Researcher: The target is the flagellar secretion chaperone FliS from Paenibacillus.

Target sequence: MTAPKEQLLLLLYNVAIKACKEAKETIVQKDYGQAHKHLLKAQEVLLELMITLDQNIPISEHLTKLYDYFIDQLIEANVKKDAAPVDQVLTFLIELRDTWAEAAKKARTGGAAVPAATTAAPSAASSASAHG

Starting binder: QIKLFKDGDDGFTPEGQRLADELFDYIMSNKRKIRLAKEGSSSVTPEELKEAKKNLKEVRKKISEAQTELLKKLSSEIAAKGIEKVYNDIFVNN

Modeller: Nothing here is measured experimentally; the structures and the effects on binding are all computed predictions.

Researcher: What does Q1M+I63V do to the binder?

Modeller: Predicted affinity is about the same, so the starting design remains the parent. In the binder's second helix, valine keeps isoleucine's contacts with target L12 and T52, suggesting that a slightly smaller branched side chain can serve there. At the binder's N-terminus, methionine reaches target R108 without evident benefit.

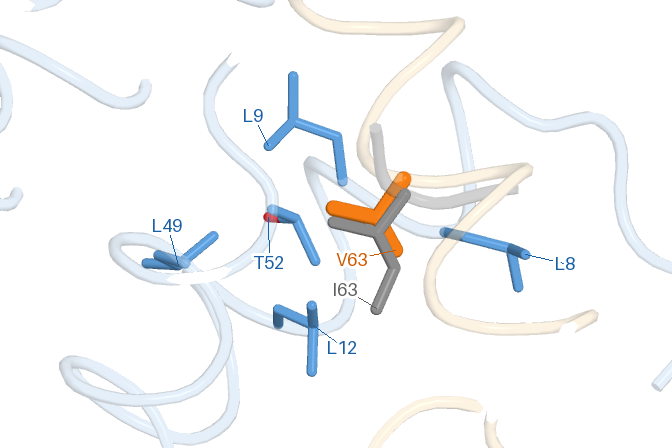
I63V beside target L8, L12 and T52, with the old side chain gray, the new one orange and target residues blue. The close-ups each come from a single predicted structure, whose polar contacts are dashed; the text follows the consensus of the predictions, so the two can differ.

Researcher: And D10N+F24R+L74F?

Modeller: No real change in binding is predicted, and the parent stays. In the first helix, arginine still touches target V15 and K41, but loses E44 and V45 and brings its positive charge near K41. In the loops, binder N10 gives up a salt bridge to target K21, while F74 reaches target A103. Gains and losses may cancel.

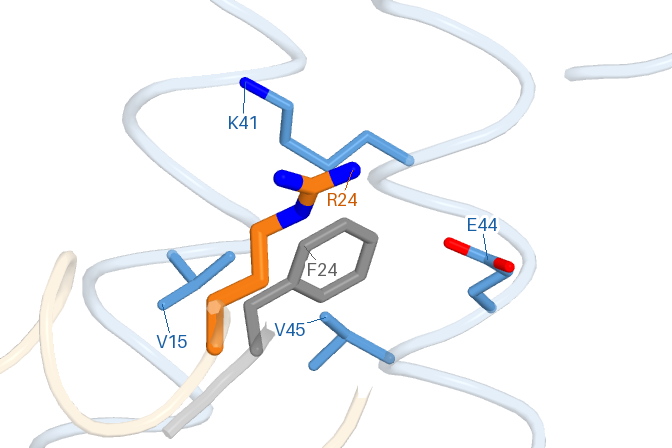
F24R with target V15, K41, E44 and V45.

Researcher: How does G16Y+Q67R+E84Q compare?

Modeller: It is predicted to strengthen binding and becomes the parent. Glycine in the first helix hardly meets the target, whereas tyrosine lies against target L10, L11 and N14 and hydrogen-bonds to the backbone there. In the second helix, arginine keeps glutamine's contacts with target L9, L53 and W100, and its backbone hydrogen bond moves from L49 to T52. Binder Q84, in the third helix, retains the hydrogen bond to target H62. Filling the space beside glycine is a plausible source of the gain, but the substitutions arrive together.

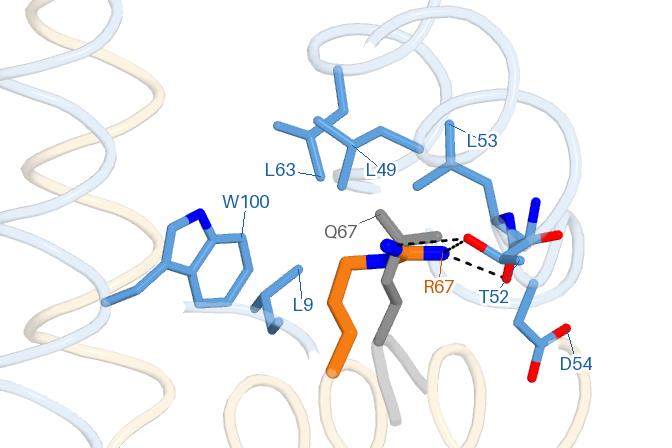
Q67R among target L9, L49, T52, L53 and W100.

Researcher: What about E51D+I63A, both in the second helix?

Modeller: Predicted affinity falls sharply, so neither is kept. Binder position 51 has no lasting target contact with either residue. At 63, isoleucine touches target L8, L12 and T52, while alanine reaches only T52. Since valine was tolerated earlier, the likely problem is that a methyl group is too short to cover the leucines.

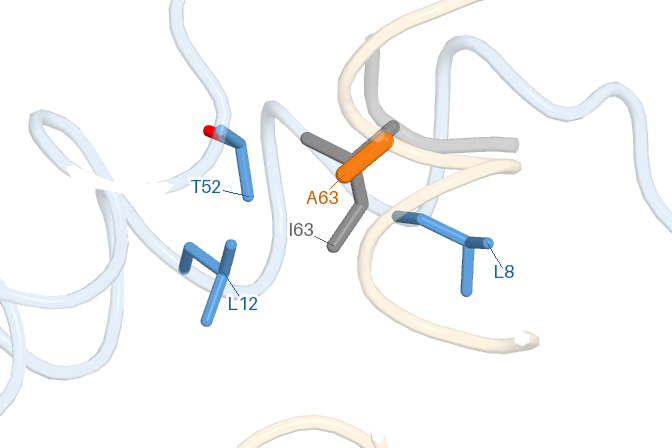
I63A with target L8, L12 and T52.

Researcher: What happens with R67N+Y87E?

Modeller: This mutant is expected to hurt binding and is dropped. Asparagine keeps only target L9, losing arginine's contacts with L53 and W100 and its hydrogen bonds to T52. In the third helix, glutamate hydrogen-bonds to target H62 but abandons K65 and L66, which the tyrosine covered. Either loss of buried surface could be responsible.

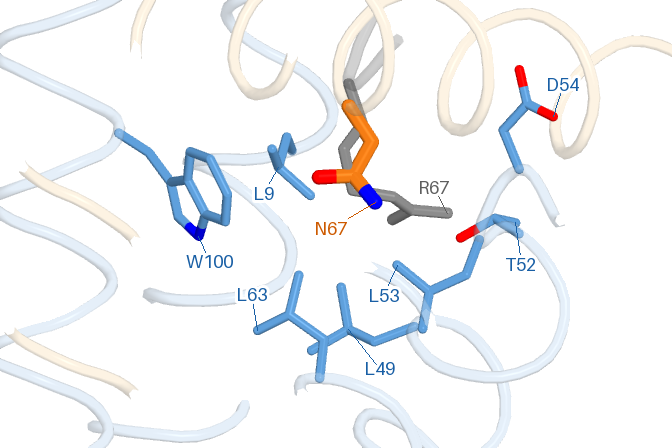
R67N with target L9, T52, L53 and W100.

Researcher: And Q17M+F91S?

Modeller: Predicted binding holds level, leaving the parent in place. Methionine in the first helix rests against target N14 and K18, which glutamine only grazed. Near the binder's C-terminus, serine loses phenylalanine's contacts with target K65 and Y69. The effects may offset each other, or both may be small.

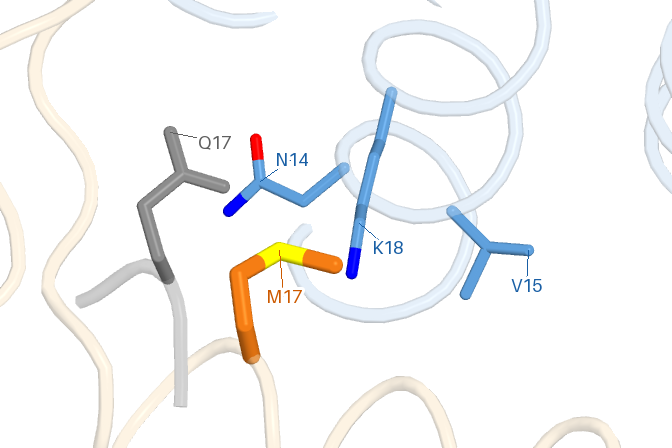
Q17M beside target N14, V15 and K18.

Researcher: What does Y16F+R60Q+R67Y give?

Modeller: It is predicted to weaken binding and is not carried forward. Binder F16 keeps the ring contacts but loses the hydrogen bonds to the target backbone. In the second helix, Q60 replaces a salt bridge to target E48 with a neutral hydrogen bond and leaves I51. The new tyrosine at 67 fills arginine's site and hydrogen-bonds to target Y67 and the L49 backbone, but no longer to T52. The lost polar interactions may matter, though no single substitution can be blamed.

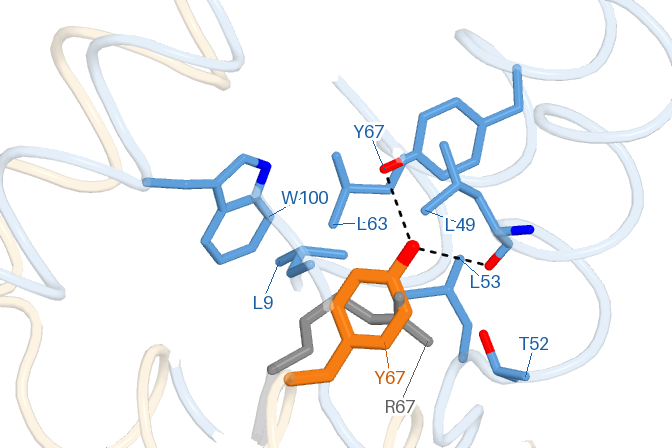
R67Y among target L9, L49, T52, L53, Y67 and W100.

Researcher: What about Q17Y alone?

Modeller: Predicted affinity rises, and this mutant becomes the parent. The ring settles against target N14 and K18, where glutamine made only glancing contact. Nearby, binder D21 gains a salt bridge to target K18, and binder D10 switches from target K21 to R97. A broad ring probably suits the lysine's hydrocarbon stem. Methionine reached the same residues without a predicted gain, although it was paired with F91S.

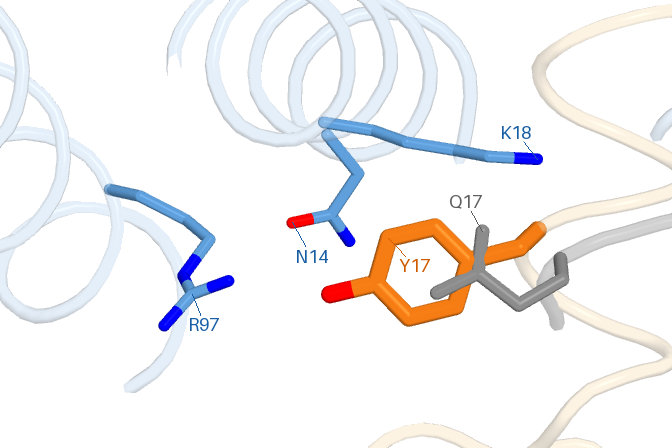
Q17Y with target N14, K18 and R97.

Researcher: How does T68S+L74F fare?

Modeller: It is expected to make little difference, and the parent stands. Binder position 68, in the second helix, only brushes target I57 with either residue. In the following loop, phenylalanine trades leucine's contact with target A103 for K106 and A107. Extra hydrophobic bulk there brings no evident advantage.

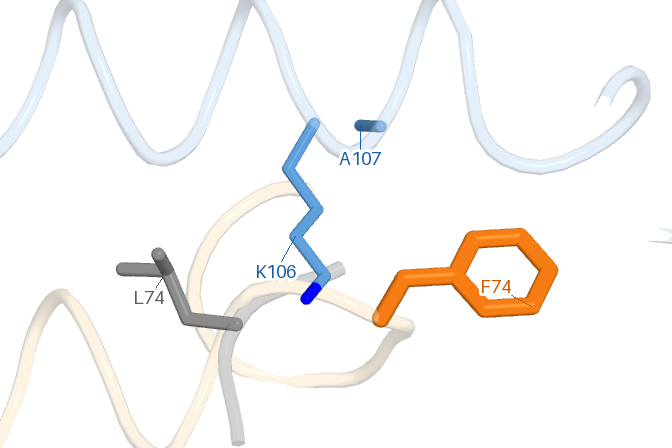
L74F near target K106 and A107, with the old binder laid onto the new pose.

Researcher: And F24Y+L71I+I90V?

Modeller: Predicted affinity hardly moves, so these are left behind. Binder Y24 keeps target V15, K41 and V45 but loses E44. In the second helix, I71 touches the same target I57, I59 and W100 as leucine. In the third, V90 keeps target Y69 and F92 and exchanges F70 for L66. Both aliphatic swaps preserve hydrophobic contact.

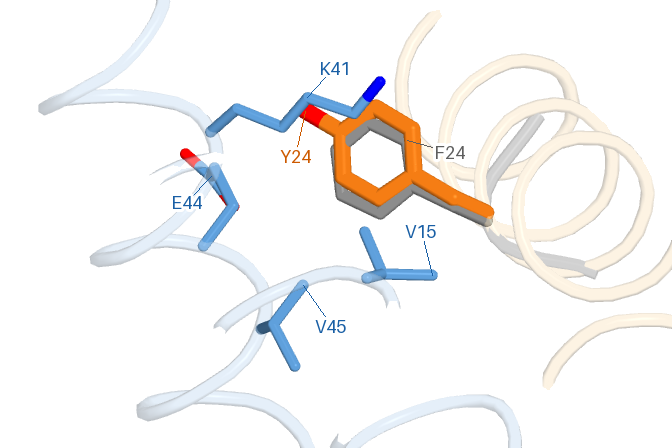
F24Y with target V15, K41, E44 and V45.

Researcher: What does F24Y do by itself?

Modeller: Alone, it is predicted to weaken binding and is set aside. The ring again loses target E44, and binder D10 loses its salt bridge to target R97. The added hydroxyl may fit poorly at this partly hydrophobic site. L71I and I90V may have compensated in the previous mutant, but the contacts do not show how.

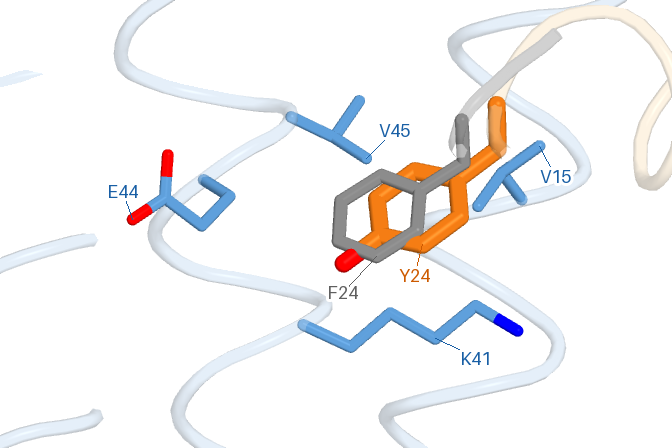
F24Y as a single substitution, beside target V15, K41, E44 and V45.

Researcher: What about Y26L+M28R in the first helix?

Modeller: The pair is expected to hurt badly, and the parent is retained. Leucine loses tyrosine's contact with target M1. Arginine forms a salt bridge to target E44, which methionine simply rested against, but binder K31 loses its own bridge to E44. The new charge may merely displace an existing partner, although these contacts do not fully explain so large a drop.

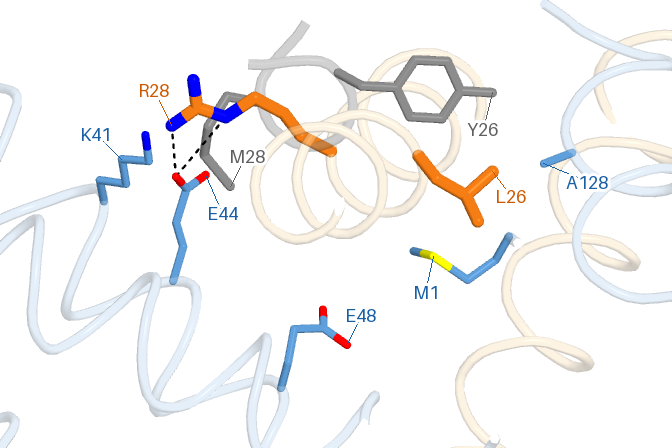
Y26L and M28R with target M1, K41, E44 and E48.

Researcher: And L71Q+K73F+S75M?

Modeller: Predicted affinity drops steeply, and none is adopted. Binder Q71 still sits against target I57, I59 and W100, but now places a polar amide in that hydrophobic patch. Loop residue F73 adds target K106 to its contact with A107, and position 75, starting the third helix, has no steady contact before or after. Burying the amide is the likeliest cost, given that isoleucine was tolerated at 71, but it is not isolated.

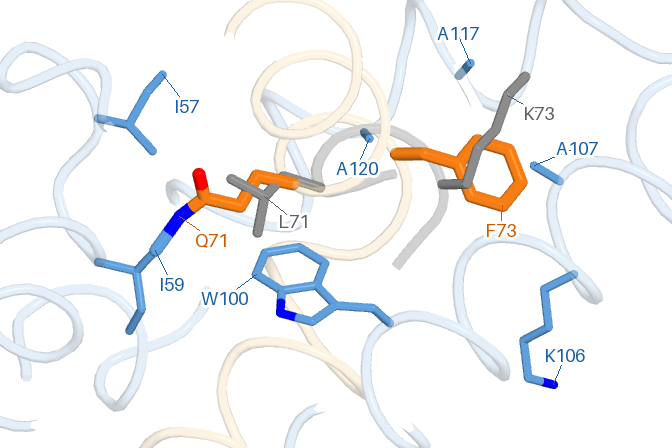
L71Q and K73F with target I57, I59, W100, K106 and A107.

Researcher: How does K62L+I90N compare?

Modeller: Binding is predicted to stay much the same, so the parent does too. Leucine in the second helix keeps target K5 and adds L8. Binder N90 retains target Y69 but loses F70 and F92. Either the leucine compensates, or this end of the third helix contributes less than its contacts suggest.

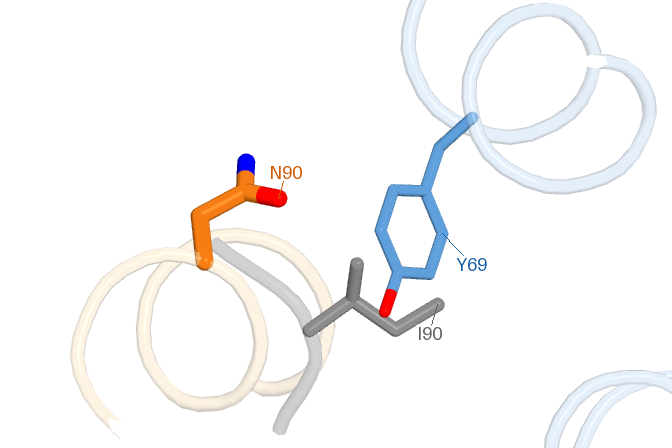
I90N beside target Y69, with the old binder laid onto the new pose.

Researcher: What happens with K62R+L70P+I90S?

Modeller: It is predicted to weaken binding greatly and is discarded. The binder shifts on the target. Its R62 moves from target K5 to L8, and S90 keeps only Y69, as asparagine did. Binder P70 still touches target W100 and A103 but loses A104. Proline lacks a backbone amide hydrogen and may distort the second helix, making it the main suspect, though an unproven one.

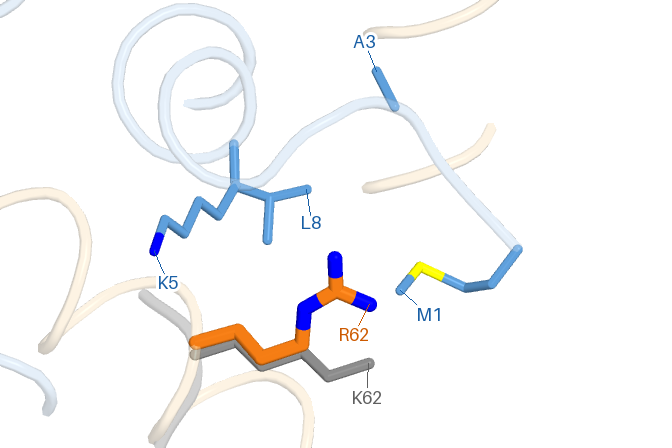
K62R with target M1, A3, K5 and L8.

Researcher: And Y16T+A20M+L70M?

Modeller: Predicted affinity falls, and the parent is unchanged. Binder T16 scarcely reaches target L11, losing tyrosine's contacts with Q7 and L10 and its hydrogen bond to Q7. One turn along, M20 extends to target N14, V15 and K18. Binder M70 keeps target W100 and A103, loses A104 and adds E6 and L9. The added methionine contacts may not make up for the missing ring.

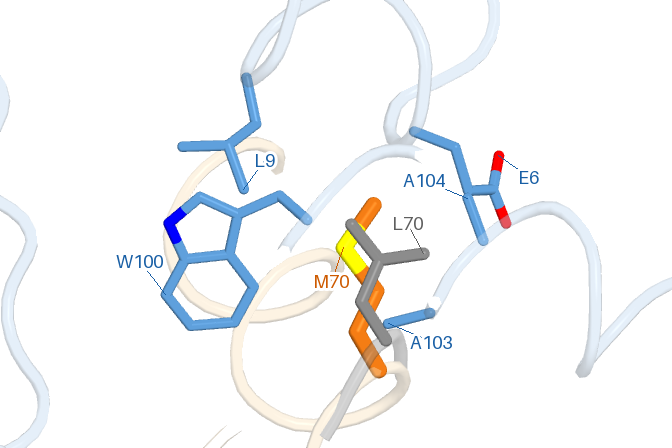
L70M among target E6, L9, W100, A103 and A104.

Researcher: What does A20M do alone?

Modeller: It is expected to be roughly neutral and is not kept. Methionine retains alanine's contact with target L11 and adds N14, V15 and K18, but the binder shifts and its D10 and F12 lose target R97. More contact at one position need not improve the whole fit. This also points to Y16T or L70M as the cause of the previous decline.

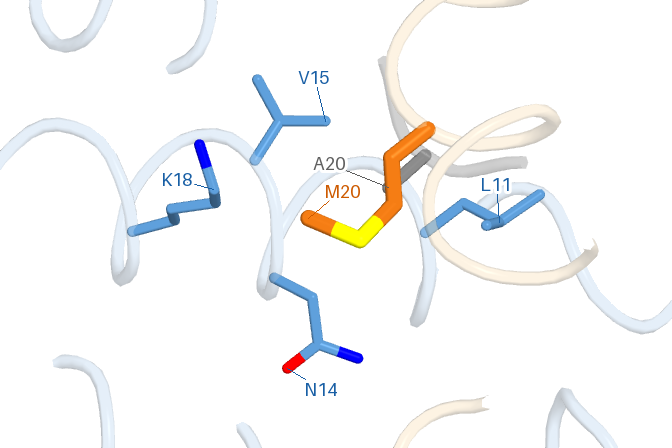
A20M with target L11, N14, V15 and K18.

Researcher: What about A66E+L74N?

Modeller: This pair is expected to help, and it becomes the parent. Alanine in the second helix only skimmed target K5 and E6. Glutamate touches Q7 and L8 and hydrogen-bonds to the backbone of L8 and L9, where a target helix begins and exposed amides would suit a carboxylate. In the binder's loop, asparagine leaves target A103, touches K106 and G110, and hydrogen-bonds to the K106 backbone. The binder also shifts, bringing its S75 against target A103 and K106. Either substitution, or both, could supply the gain.

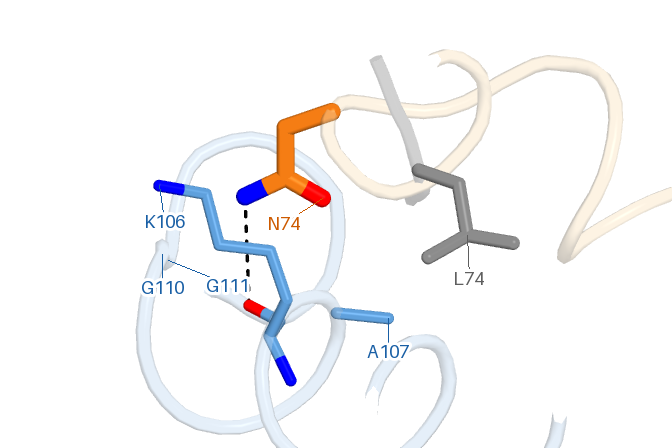
L74N near target K106, A107, G110 and G111, with the old binder laid onto the new pose.

Researcher: Which design is best overall?

Modeller: That last mutant, which carries G16Y+Q17Y+A66E+Q67R+L74N+E84Q. It is predicted to bind far better than the starting design, and its modelled interface is confident.

Final binder: QIKLFKDGDDGFTPEYYRLADELFDYIMSNKRKIRLAKEGSSSVTPEELKEAKKNLKEVRKKISEERTELLKKNSSEIAAKGIQKVYNDIFVNN

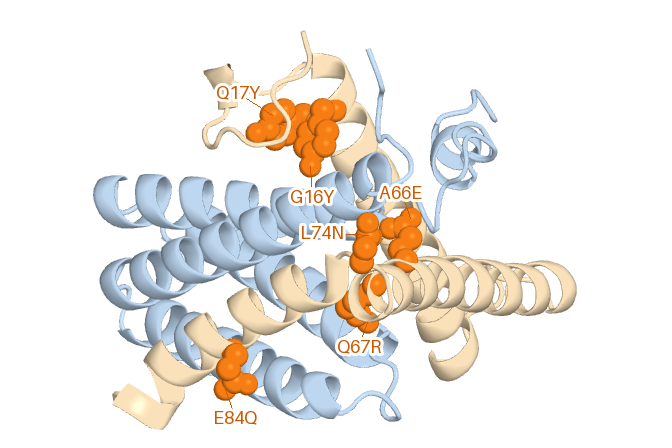
The final complex, with the target pale blue, the binder pale orange and side chains that differ from the start as orange spheres.

Researcher: What does this target want from a binder?

Modeller: The predictions favor aromatic rings along the binder's first helix: tyrosine at 16 against target L11 and N14, tyrosine at 17 against K18, and phenylalanine at 24 against V15 and V45. Only the preferences at 17 and 24 rest on single substitutions.

In the second helix, they favor a branched hydrophobic residue at 63 for target L8 and L12, leucine at 70 beside W100, and leucine or isoleucine at 71 against I57, I59 and W100. Binder R67 suits a site needing both a long side chain and hydrogen bonds to target T52. Around these, the best design has binder K31 and R60 pairing with the acidic target E44 and E48 patch, and binder E66 and N74 bonding to the target backbone. Binder positions 90 and 91 appear more forgiving.

The predictions argue against tyrosine at 24 on its own. With less certainty, because the substitutions came in groups, they also disfavor shrinking 16, 63 or 67, putting proline at 70 or a polar side chain at 71, and the combinations R67N+Y87E and Y26L+M28R.